# Shaping a minibinder against a molybdate-binding protein

The target was the molybdate ABC transporter substrate-binding protein from Pseudomonadota.

Target sequence: MIHPLRHWLFVSLTSFVVAAFPAHARASELTLALANSTCEAMSRVGDLYRASHPARFIYLCKSSGLLAKGMRGGALKADVFVSADREWMDFAVEHGLVAADQVSSLGGNTLVVATPKNSPMQRLDWPELASDKVTAILIGDPSTAPFGRHAKEALEASGLWDRVKHKIQTRKNIELLADSLGTSSPNTVGILFKTNLTDQLRQLHTVDKKLHQPIRYYMAPLRASTGNADVTDFLKFVQGQAVSEIFQAEGFDVSAP

Starting binder sequence: MSDDDDVDIFIYDDDDGVSIKVRRRKNLIMKITVSASNLSSALKEVKPYLPDYSGLPLLLFFD

Computed backbone of the complex, before any changes:
């Protein structure tokens, strides 16, 4: 009878090699609750991030108010919230969705008046919104969409709201506004962010910044996600120079507040 | 398996309801636009790309 004790040591070494297999490296899954006006830019950020970080993204693109209400009510789960204004970020803080000390700024935007490219209008002074040149004014829903609230603020601060409110038509979000405006009649205008102008639109006017609150974007992790290293790594990436360059190329104001 | 890990999903409002877009490296795989009444059958088509996302049924709130 032969008892080769040496064969038992060989079996132990093979188990160690199997444990080193990199099959455990799965892409992280990140759910981003994004104000509509940031969705195109953030998708480009996600593409860049994936070049060096295995990741899969779920982009939830709605108005800031609808995102915040959906998260408060438990209808929406996300890792990161990006709001197009302070008000909806403050709502998220007040309802315990986001920690105040985790909120950062992403930059700003500009409110403009635009018309379909086929319109004969080349410019429009702000008071002319009340004139016969303009038969319809598309804005965002002021109750949920920051670009709509800013438009209403500007119309109220200039004394035009009561004179033009019969021309107001709302859209759920800025992308739907830009799309429907592009196929509207020549006497239709829309009030939207400069970053959402398309090649089917002509800018007629830049809204005076004194007529509304500053347009600033804010980002924060949801409280439930602050312990997730994948979320933390992504947020650090978003605050870097490469992402600032993407936002600048998309037309956002990346100046410090 | 690794191809499924590269997939991005966009969920946004459209004129006719909620749109779900599935994309791999900028290539569109599918786009479905649903009203609330048709959401359950559309979710069956999207669900293979969302195995771990527990919030998808809750997106009905946005309709």
């Amino acid at each position: 009878m032969i008892h080769p004790l040496r064969h038992w040591l060989f079996v132990s070494l093979t188990s160690f090699v199997v444990a080193a297999f990199p099959a455990h490296a799965r892409a992280s899954e990140l759910t981003l609750a994004l104000a509509n006006s940031t969705c195109e830019a953030m998708s480009r950020v996600g593409d860049l991030y994936r070049a060096s970080h295995p990741a899969r993204f779920i982009y939830l693109c709605k108005s800031s108010g609808l995102l915040a209400k959906g998260m408060r009510g438990g209808a929406l789960k996300a890792d990161v919230f990006v709001s197009a204004d302070r008000e909806w970020m403050d709502f998220a803080v007040e309802h315990g969705l986001v920690a105040a000390d985790q909120v950062s700024s992403l930059g700003g935007n500009t409110l403009v008046v635009a018309t379909p490219k086929n319109s004969p209008m080349q410019r429009l002074d702000w008071p002319e919104l009340a004139s016969d040149k303009v038969t319809a004014i598309l804005i965002g829903d002021p109750s949920t969409a920051p670009f709509g609230r800013h438009a209403k603020e500007a119309l109220e601060a200039s004394g035009l709201w009561d004179r033009v409110k019969h021309k107001i038509q709302t859209r759920k979000n800025i992308e739907l506004l830009a799309d429907s405006l592009g196929t509207s009649s020549p006497n239709t205008v829309g009030i939207l962010f400069k970053t959402n102008l398309t090649d089917q639109l002509r800018q007629l006017h830049t809204v005076d910044k004194k007529l509304h609150q500053p347009i600033r974007y804010y980002m924060a992790p949801l409280r439930a996600s602050t312990g997730n290293a994948d979320v933390t790594d992504f947020l650090k990436f978003v605050q870097g120079q490469a992402v600032s360059e993407i936002f600048q190329a998309e037309g956002f104001d990346v100046s410090a507040p | 398996m690794s191809d499924d890990d590269d997939v991005d999903i966009f969920i946004y409002d459209d004129d006719d309801g909620v749109s779900i877009k599935v994309r791999r490296r900028k290539n569109l795989i599918m786009k479905i636009t649903v009203s609330a009444s048709n959401l359950s059958s559309a979710l069956k088509e999207v669900k293979p790309y969302l195995p771990d996302y527990s919030g998808l049924p809750l997106l009905l709130f946005f309709d």

Every structure and outcome below was predicted by computation, and none was measured.

## The first strand and its surroundings

Trial 1 gave the binder isoleucine in place of Leu50 and leucine in place of Phe62. It came out level with the starting design in the prediction, so the start remained the incumbent. Phe62 had only grazed target Leu66, whereas leucine lay against target Lys62, Ala75 and Leu76, and Ile50 brushed target Ile58. The added contacts brought no net advantage.

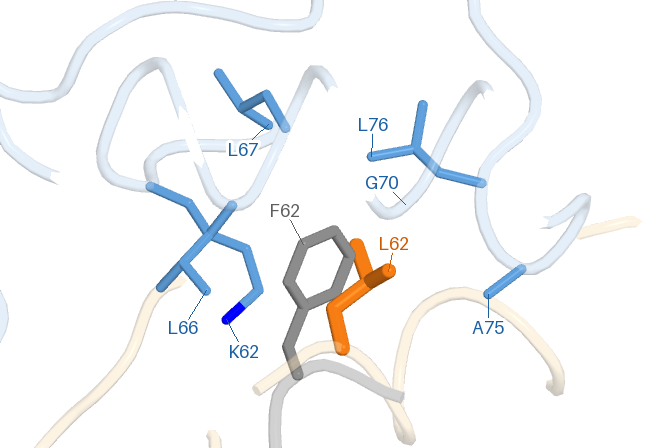
Leucine (orange) in place of binder Phe62 (gray), with target residues in blue, including Lys62, Leu66, Ala75 and Leu76. Only one of the repeated predictions is pictured each time, with dashes for its possible hydrogen bonds; some don't hold up in repeat predictions, and the text doesn't count them.

Trial 2, with asparagine in place of Phe10 and glutamine in place of Leu58, came out behind in the prediction. Phe10, on the binder's first strand, had rested against target Ser43 and Tyr59, and Leu58, on its second helix, against target Ala75. The variant could not be placed reliably. Losing nonpolar surface was a plausible cause, though either change could have been responsible.

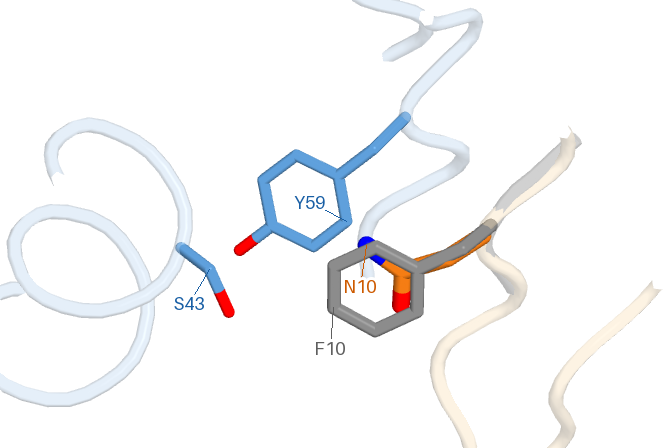
Asparagine in place of binder Phe10, with target Ser43 and Tyr59.

Trial 3 put isoleucine in place of Val7, came out ahead in the prediction and became the incumbent. Valine, on the first strand, had scarcely reached target Arg56 and Phe57, while isoleucine settled against Arg56. Its extra carbon probably improved the fit while preserving the beta branching that suits a strand.

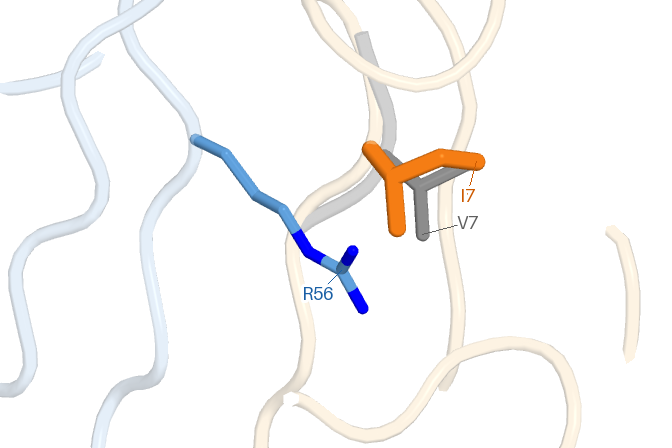
Isoleucine in place of binder Val7, with target Arg56.

In trial 4, tyrosine in place of Asp8 left the design far behind in the prediction. The aspartate had formed a salt bridge with target Arg50 and a hydrogen bond to the backbone of target Phe57. With tyrosine, no dependable binding arrangement emerged. A small, negative side chain appeared to suit this spot, despite the like charge of target Asp47 nearby.

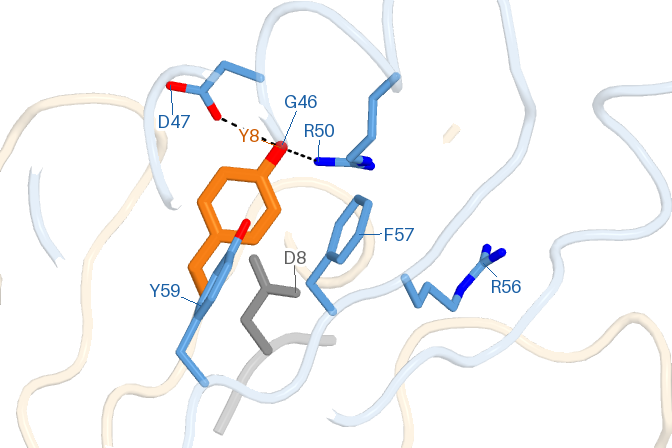
Tyrosine in place of binder Asp8, with target Asp47, Arg50, Phe57 and Tyr59.

Trial 5 combined leucine in place of Ile11 with glutamine in place of Asp13, and it too came out far behind. Ile11 had paired its backbone with target Tyr59 and Cys61 while leaning on Leu60 between them, and Asp13 had formed a salt bridge with target Lys62. The modelled complex became uncertain, perhaps through the loss of beta branching, of charge, or of both.

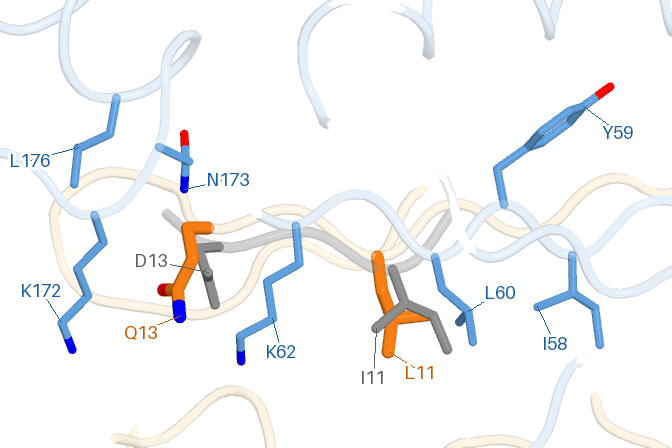
Leucine in place of binder Ile11 and glutamine in place of Asp13, with target Tyr59, Leu60 and Lys62.

With glutamate in place of Asp13 and leucine in place of Tyr49, trial 6 fell far behind in the prediction. The longer acid kept the salt bridge to target Lys62 and added one to target Lys172. However, position 49, on the binder's first helix, lost its backbone hydrogen bond to target Arg56, and the binder shifted. An extra salt bridge did not guarantee a better design.

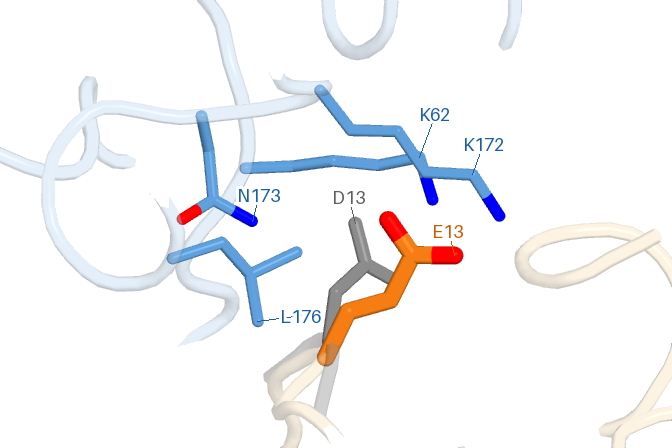
Glutamate in place of binder Asp13, with target Lys62 and Lys172.

## The second strand and the terminal loops

Trial 7 introduced threonine in place of Asp14 and lysine in place of Ser19. The pair came out ahead in the prediction and was carried forward. Asp14 had only skimmed target Leu176, whereas Thr14 made a backbone hydrogen bond to target Lys172. On the second strand, where serine had lacked a lasting partner, Lys19 formed a salt bridge with target Glu175. Both changes made the binder less negative near that glutamate, which may have helped, but neither was tested alone.

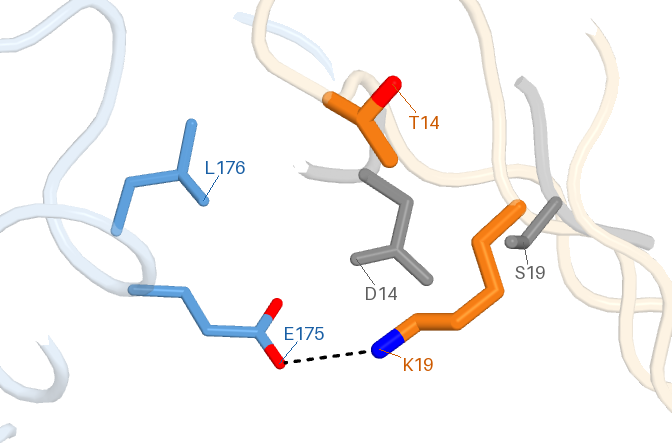
Threonine in place of binder Asp14 and lysine in place of Ser19, with target Glu175 and Leu176.

Trial 8, with serine in place of Gly55 and methionine in place of Phe62, finished about even with the incumbent and was not kept. Binder position 55 stayed clear of the target with either residue. Methionine reached target Ala75, where phenylalanine had by then held no stable contact, without an evident benefit.

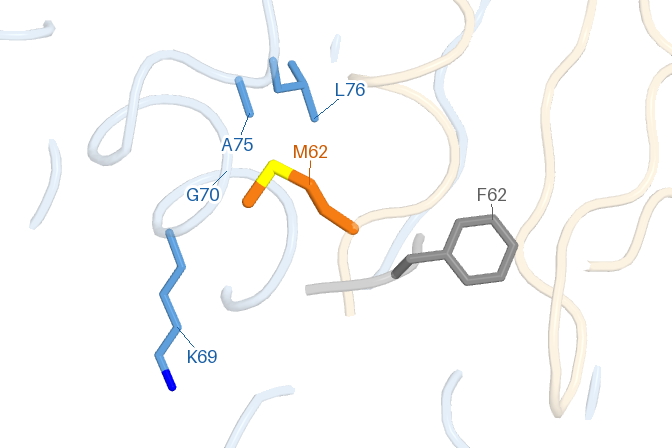
Methionine in place of binder Phe62, with target Gly70, Ala75 and Leu76.

In trial 9, glutamate in place of Asp4 and histidine in place of Arg23 left the prediction about unchanged, and the incumbent stayed. Salt bridges disappeared between binder Asp4 and target Arg56 and between binder Arg23 and target Asp47. They may have contributed little, or removing the repulsion between Arg23 and target Arg50 may have offset their loss.

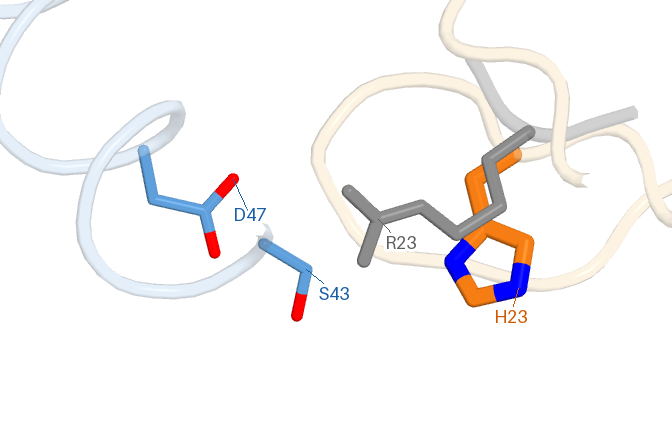
Histidine in place of binder Arg23, with target Ser43 and Asp47.

Trial 10 paired glycine in place of Pro51 with methionine in place of Phe62. This design came out ahead in the prediction and became the incumbent. Neither old residue had engaged the target consistently. Met62 now nestled among target Lys62, Gly70, Ala75 and Leu76, while Gly51 lightly met target Glu29 and Arg56. Since the same methionine had brought no gain in trial 8, the more flexible loop may have helped, by itself or by letting methionine seat more fully.

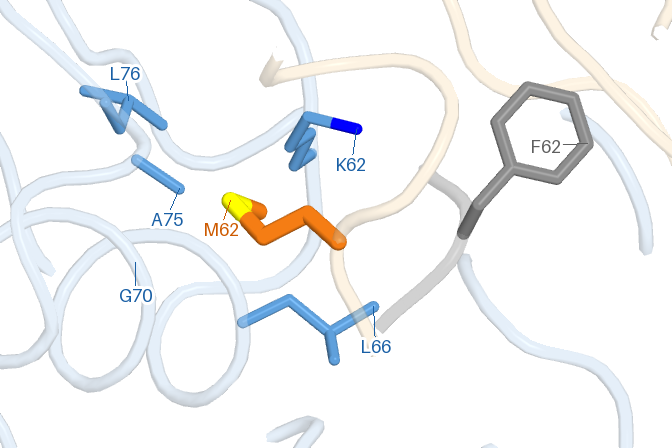
Methionine in place of binder Phe62, with target Lys62, Gly70, Ala75 and Leu76.

Proline in place of Ser54 and aspartate in place of Leu58 came out level in trial 11 and were dropped. Pro54 gained a contact with target Lys77, and Asp58 lay against target Ala75 as leucine had. Binder position 58 thus seemed tolerant of polarity, which pointed toward the loss of Phe10 as the likelier problem in trial 2.

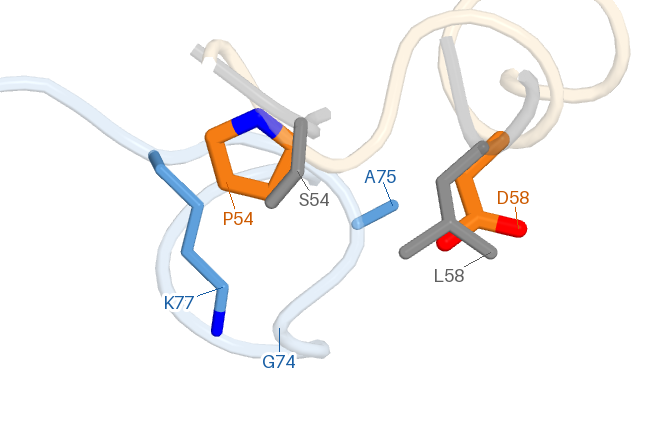
Aspartate in place of binder Leu58 and proline in place of Ser54, with target Gly74, Ala75 and Lys77.

Trial 12 put tyrosine in place of Met62 and came out neither ahead nor behind, so methionine stayed. The ring kept the contacts with target Gly70 and Ala75 but exchanged target Lys62 and Leu76 for Lys69. This patch apparently accepted more than one large side chain.

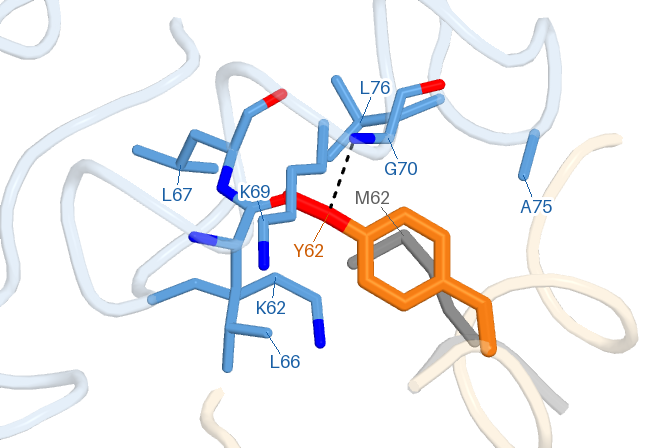
Tyrosine in place of binder Met62, with target Lys62, Lys69, Gly70, Ala75 and Leu76.

Trial 13, with phenylalanine in place of Asp5 and glutamate in place of Asp63, also tied in the prediction and was set aside. Phe5 kept the aspartate's contact with target Ala27 but lost those with target Pro54 and Arg50. The binder's last residue traded a glancing contact with target Lys172 for one with target Leu66. Neither position seemed demanding.

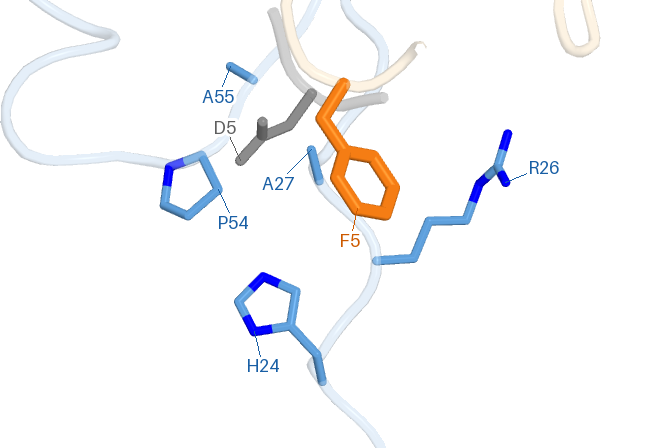
Phenylalanine in place of binder Asp5, with target Arg26, Ala27 and Pro54.

## The loop between the helices and the first strand

Trial 14 brought arginine in place of Gly51 and glutamate in place of Asp52. The prediction put it ahead, and both changes joined the incumbent. Where glycine had hardly met the target, Arg51 lay along target Arg26 and Arg56 and hydrogen-bonded to the backbone of target Ala27. Binder Asp4 gained salt bridges to both target arginines, plausibly offsetting the crowded positive charge. Glu52 lost the aspartate's backbone hydrogen bond to target Glu29 but also escaped its like charge, so either change could have contributed.

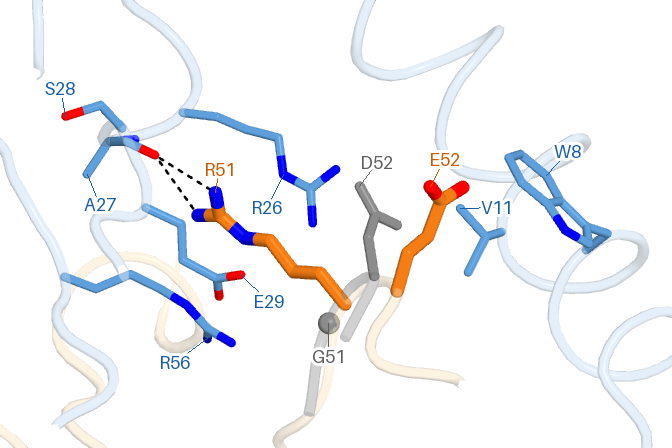
Arginine in place of binder Gly51 and glutamate in place of Asp52, with the old binder laid onto the new pose beside target Arg26, Ala27, Glu29 and Arg56.

In trial 15, lysine in place of Asp6 and phenylalanine in place of Tyr53 came out behind in the prediction. Binder position 6 remained at the fringe of the interface. Tyr53 had just brushed target Leu60 and Lys77, whereas phenylalanine pressed against target Ile58 and Leu60. Binder Leu59 meanwhile lost its own contact with Leu60, so a local gain came with a loss nearby.

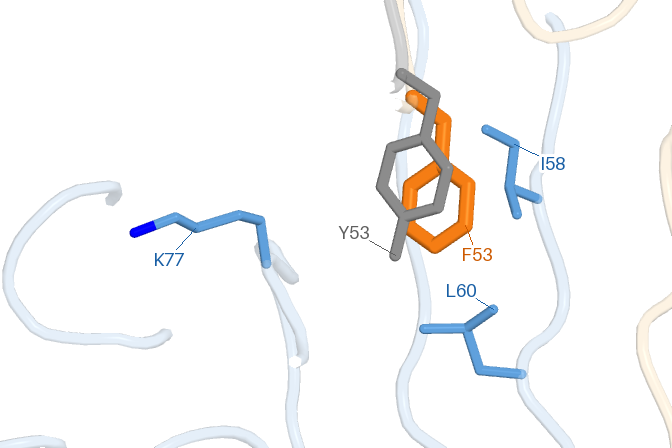
Phenylalanine in place of binder Tyr53, with target Ile58, Leu60 and Lys77.

Trial 16 used serine in place of Tyr12 and proline in place of Ser54, and drew level without displacing the incumbent. Tyrosine had rested against target Cys61 and Glu175, which serine scarcely reached, and binder position 54 had no lasting contact either way. The ring appeared dispensable despite its place on the first strand.

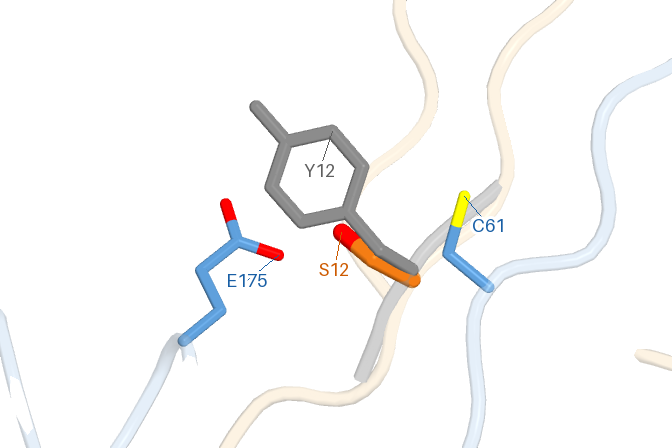
Serine in place of binder Tyr12, with target Cys61 and Glu175.

Phenylalanine in place of Tyr53 and serine in place of Gly55 put trial 17 behind in the prediction. This time the ring only grazed target Thr31, Ser55 lost glycine's faint contact with target Ala75, and binder Asp4 lost its salt bridges. Both designs with Phe53 had fallen behind, suggesting that the tyrosine hydroxyl mattered, although the change was never isolated and the incumbent's contacts showed no clear role for that group.

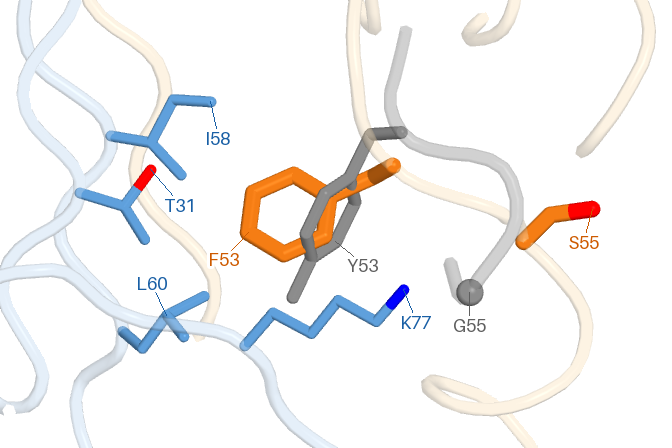
Phenylalanine in place of binder Tyr53 and serine in place of Gly55, with target Thr31, Ile58, Leu60 and Lys77.

Trial 18, with tryptophan in place of Ile11 and aspartate in place of Lys47, came out far behind in the prediction. Trp11 kept the backbone pairing and the contact with target Leu60, and binder position 47 made no stable contact before or after. Yet binder Leu59 lost target Leu60, and binder Met62 lost target Lys62 and Gly70. The bulky ring may have crowded these neighbors away, though the charge reversal could not be ruled out as a cause.

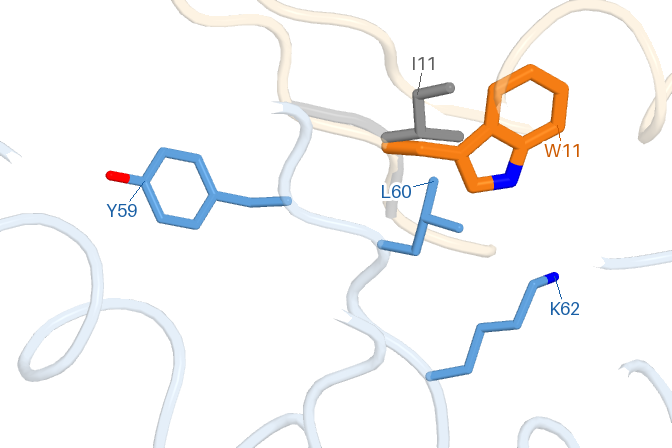
Tryptophan in place of binder Ile11, with target Tyr59, Leu60 and Lys62.

## The interface as a whole

The best design was that of trial 14, which came out far ahead of the start in the prediction and had a confidently modelled interface. It carried Ile7, Thr14, Lys19, Arg51, Glu52 and Met62, although the Lys19 salt bridge was no longer among its contacts.

Final binder sequence: MSDDDDIDIFIYDTDDGVKIKVRRRKNLIMKITVSASNLSSALKEVKPYLREYSGLPLLLFMD

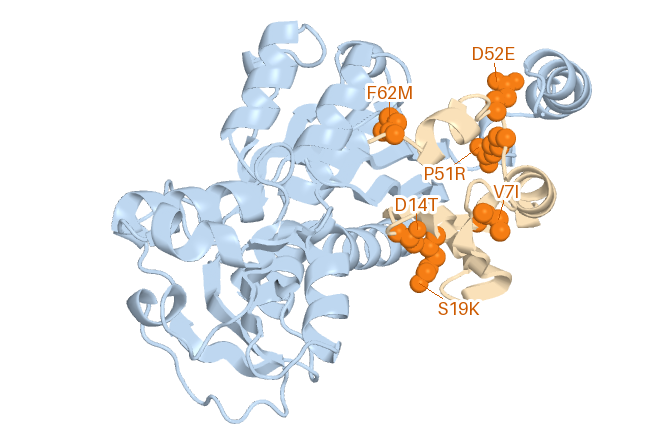
The whole final complex, with the target pale blue, the binder pale orange and the side chains that differ from the start as orange spheres.

The predictions favored a binder strand paired, through the backbones of positions 9 and 11, with target Phe57, Tyr59 and Cys61. The clearest side-chain preferences along it were isoleucine at 7, against target Arg56, and aspartate at 8, facing target Arg50. Paired changes suggested keeping an aromatic ring at 10, a compact beta-branched residue at 11 and aspartate at 13, beside target Lys62.

Around that strand, the favored designs combined threonine at 14 with lysine at 19, and arginine at 51 with glutamate at 52. They retained tyrosine at 53 and offered a large side chain at 62, methionine or tyrosine, to the patch around target Gly70 and Ala75. Binder positions 12, 54 and 58 appeared permissive. The predictions argued against bulky rings at 8 or 11, against removing nonpolar surface at 10, and against new contacts that came at the expense of the surrounding fit.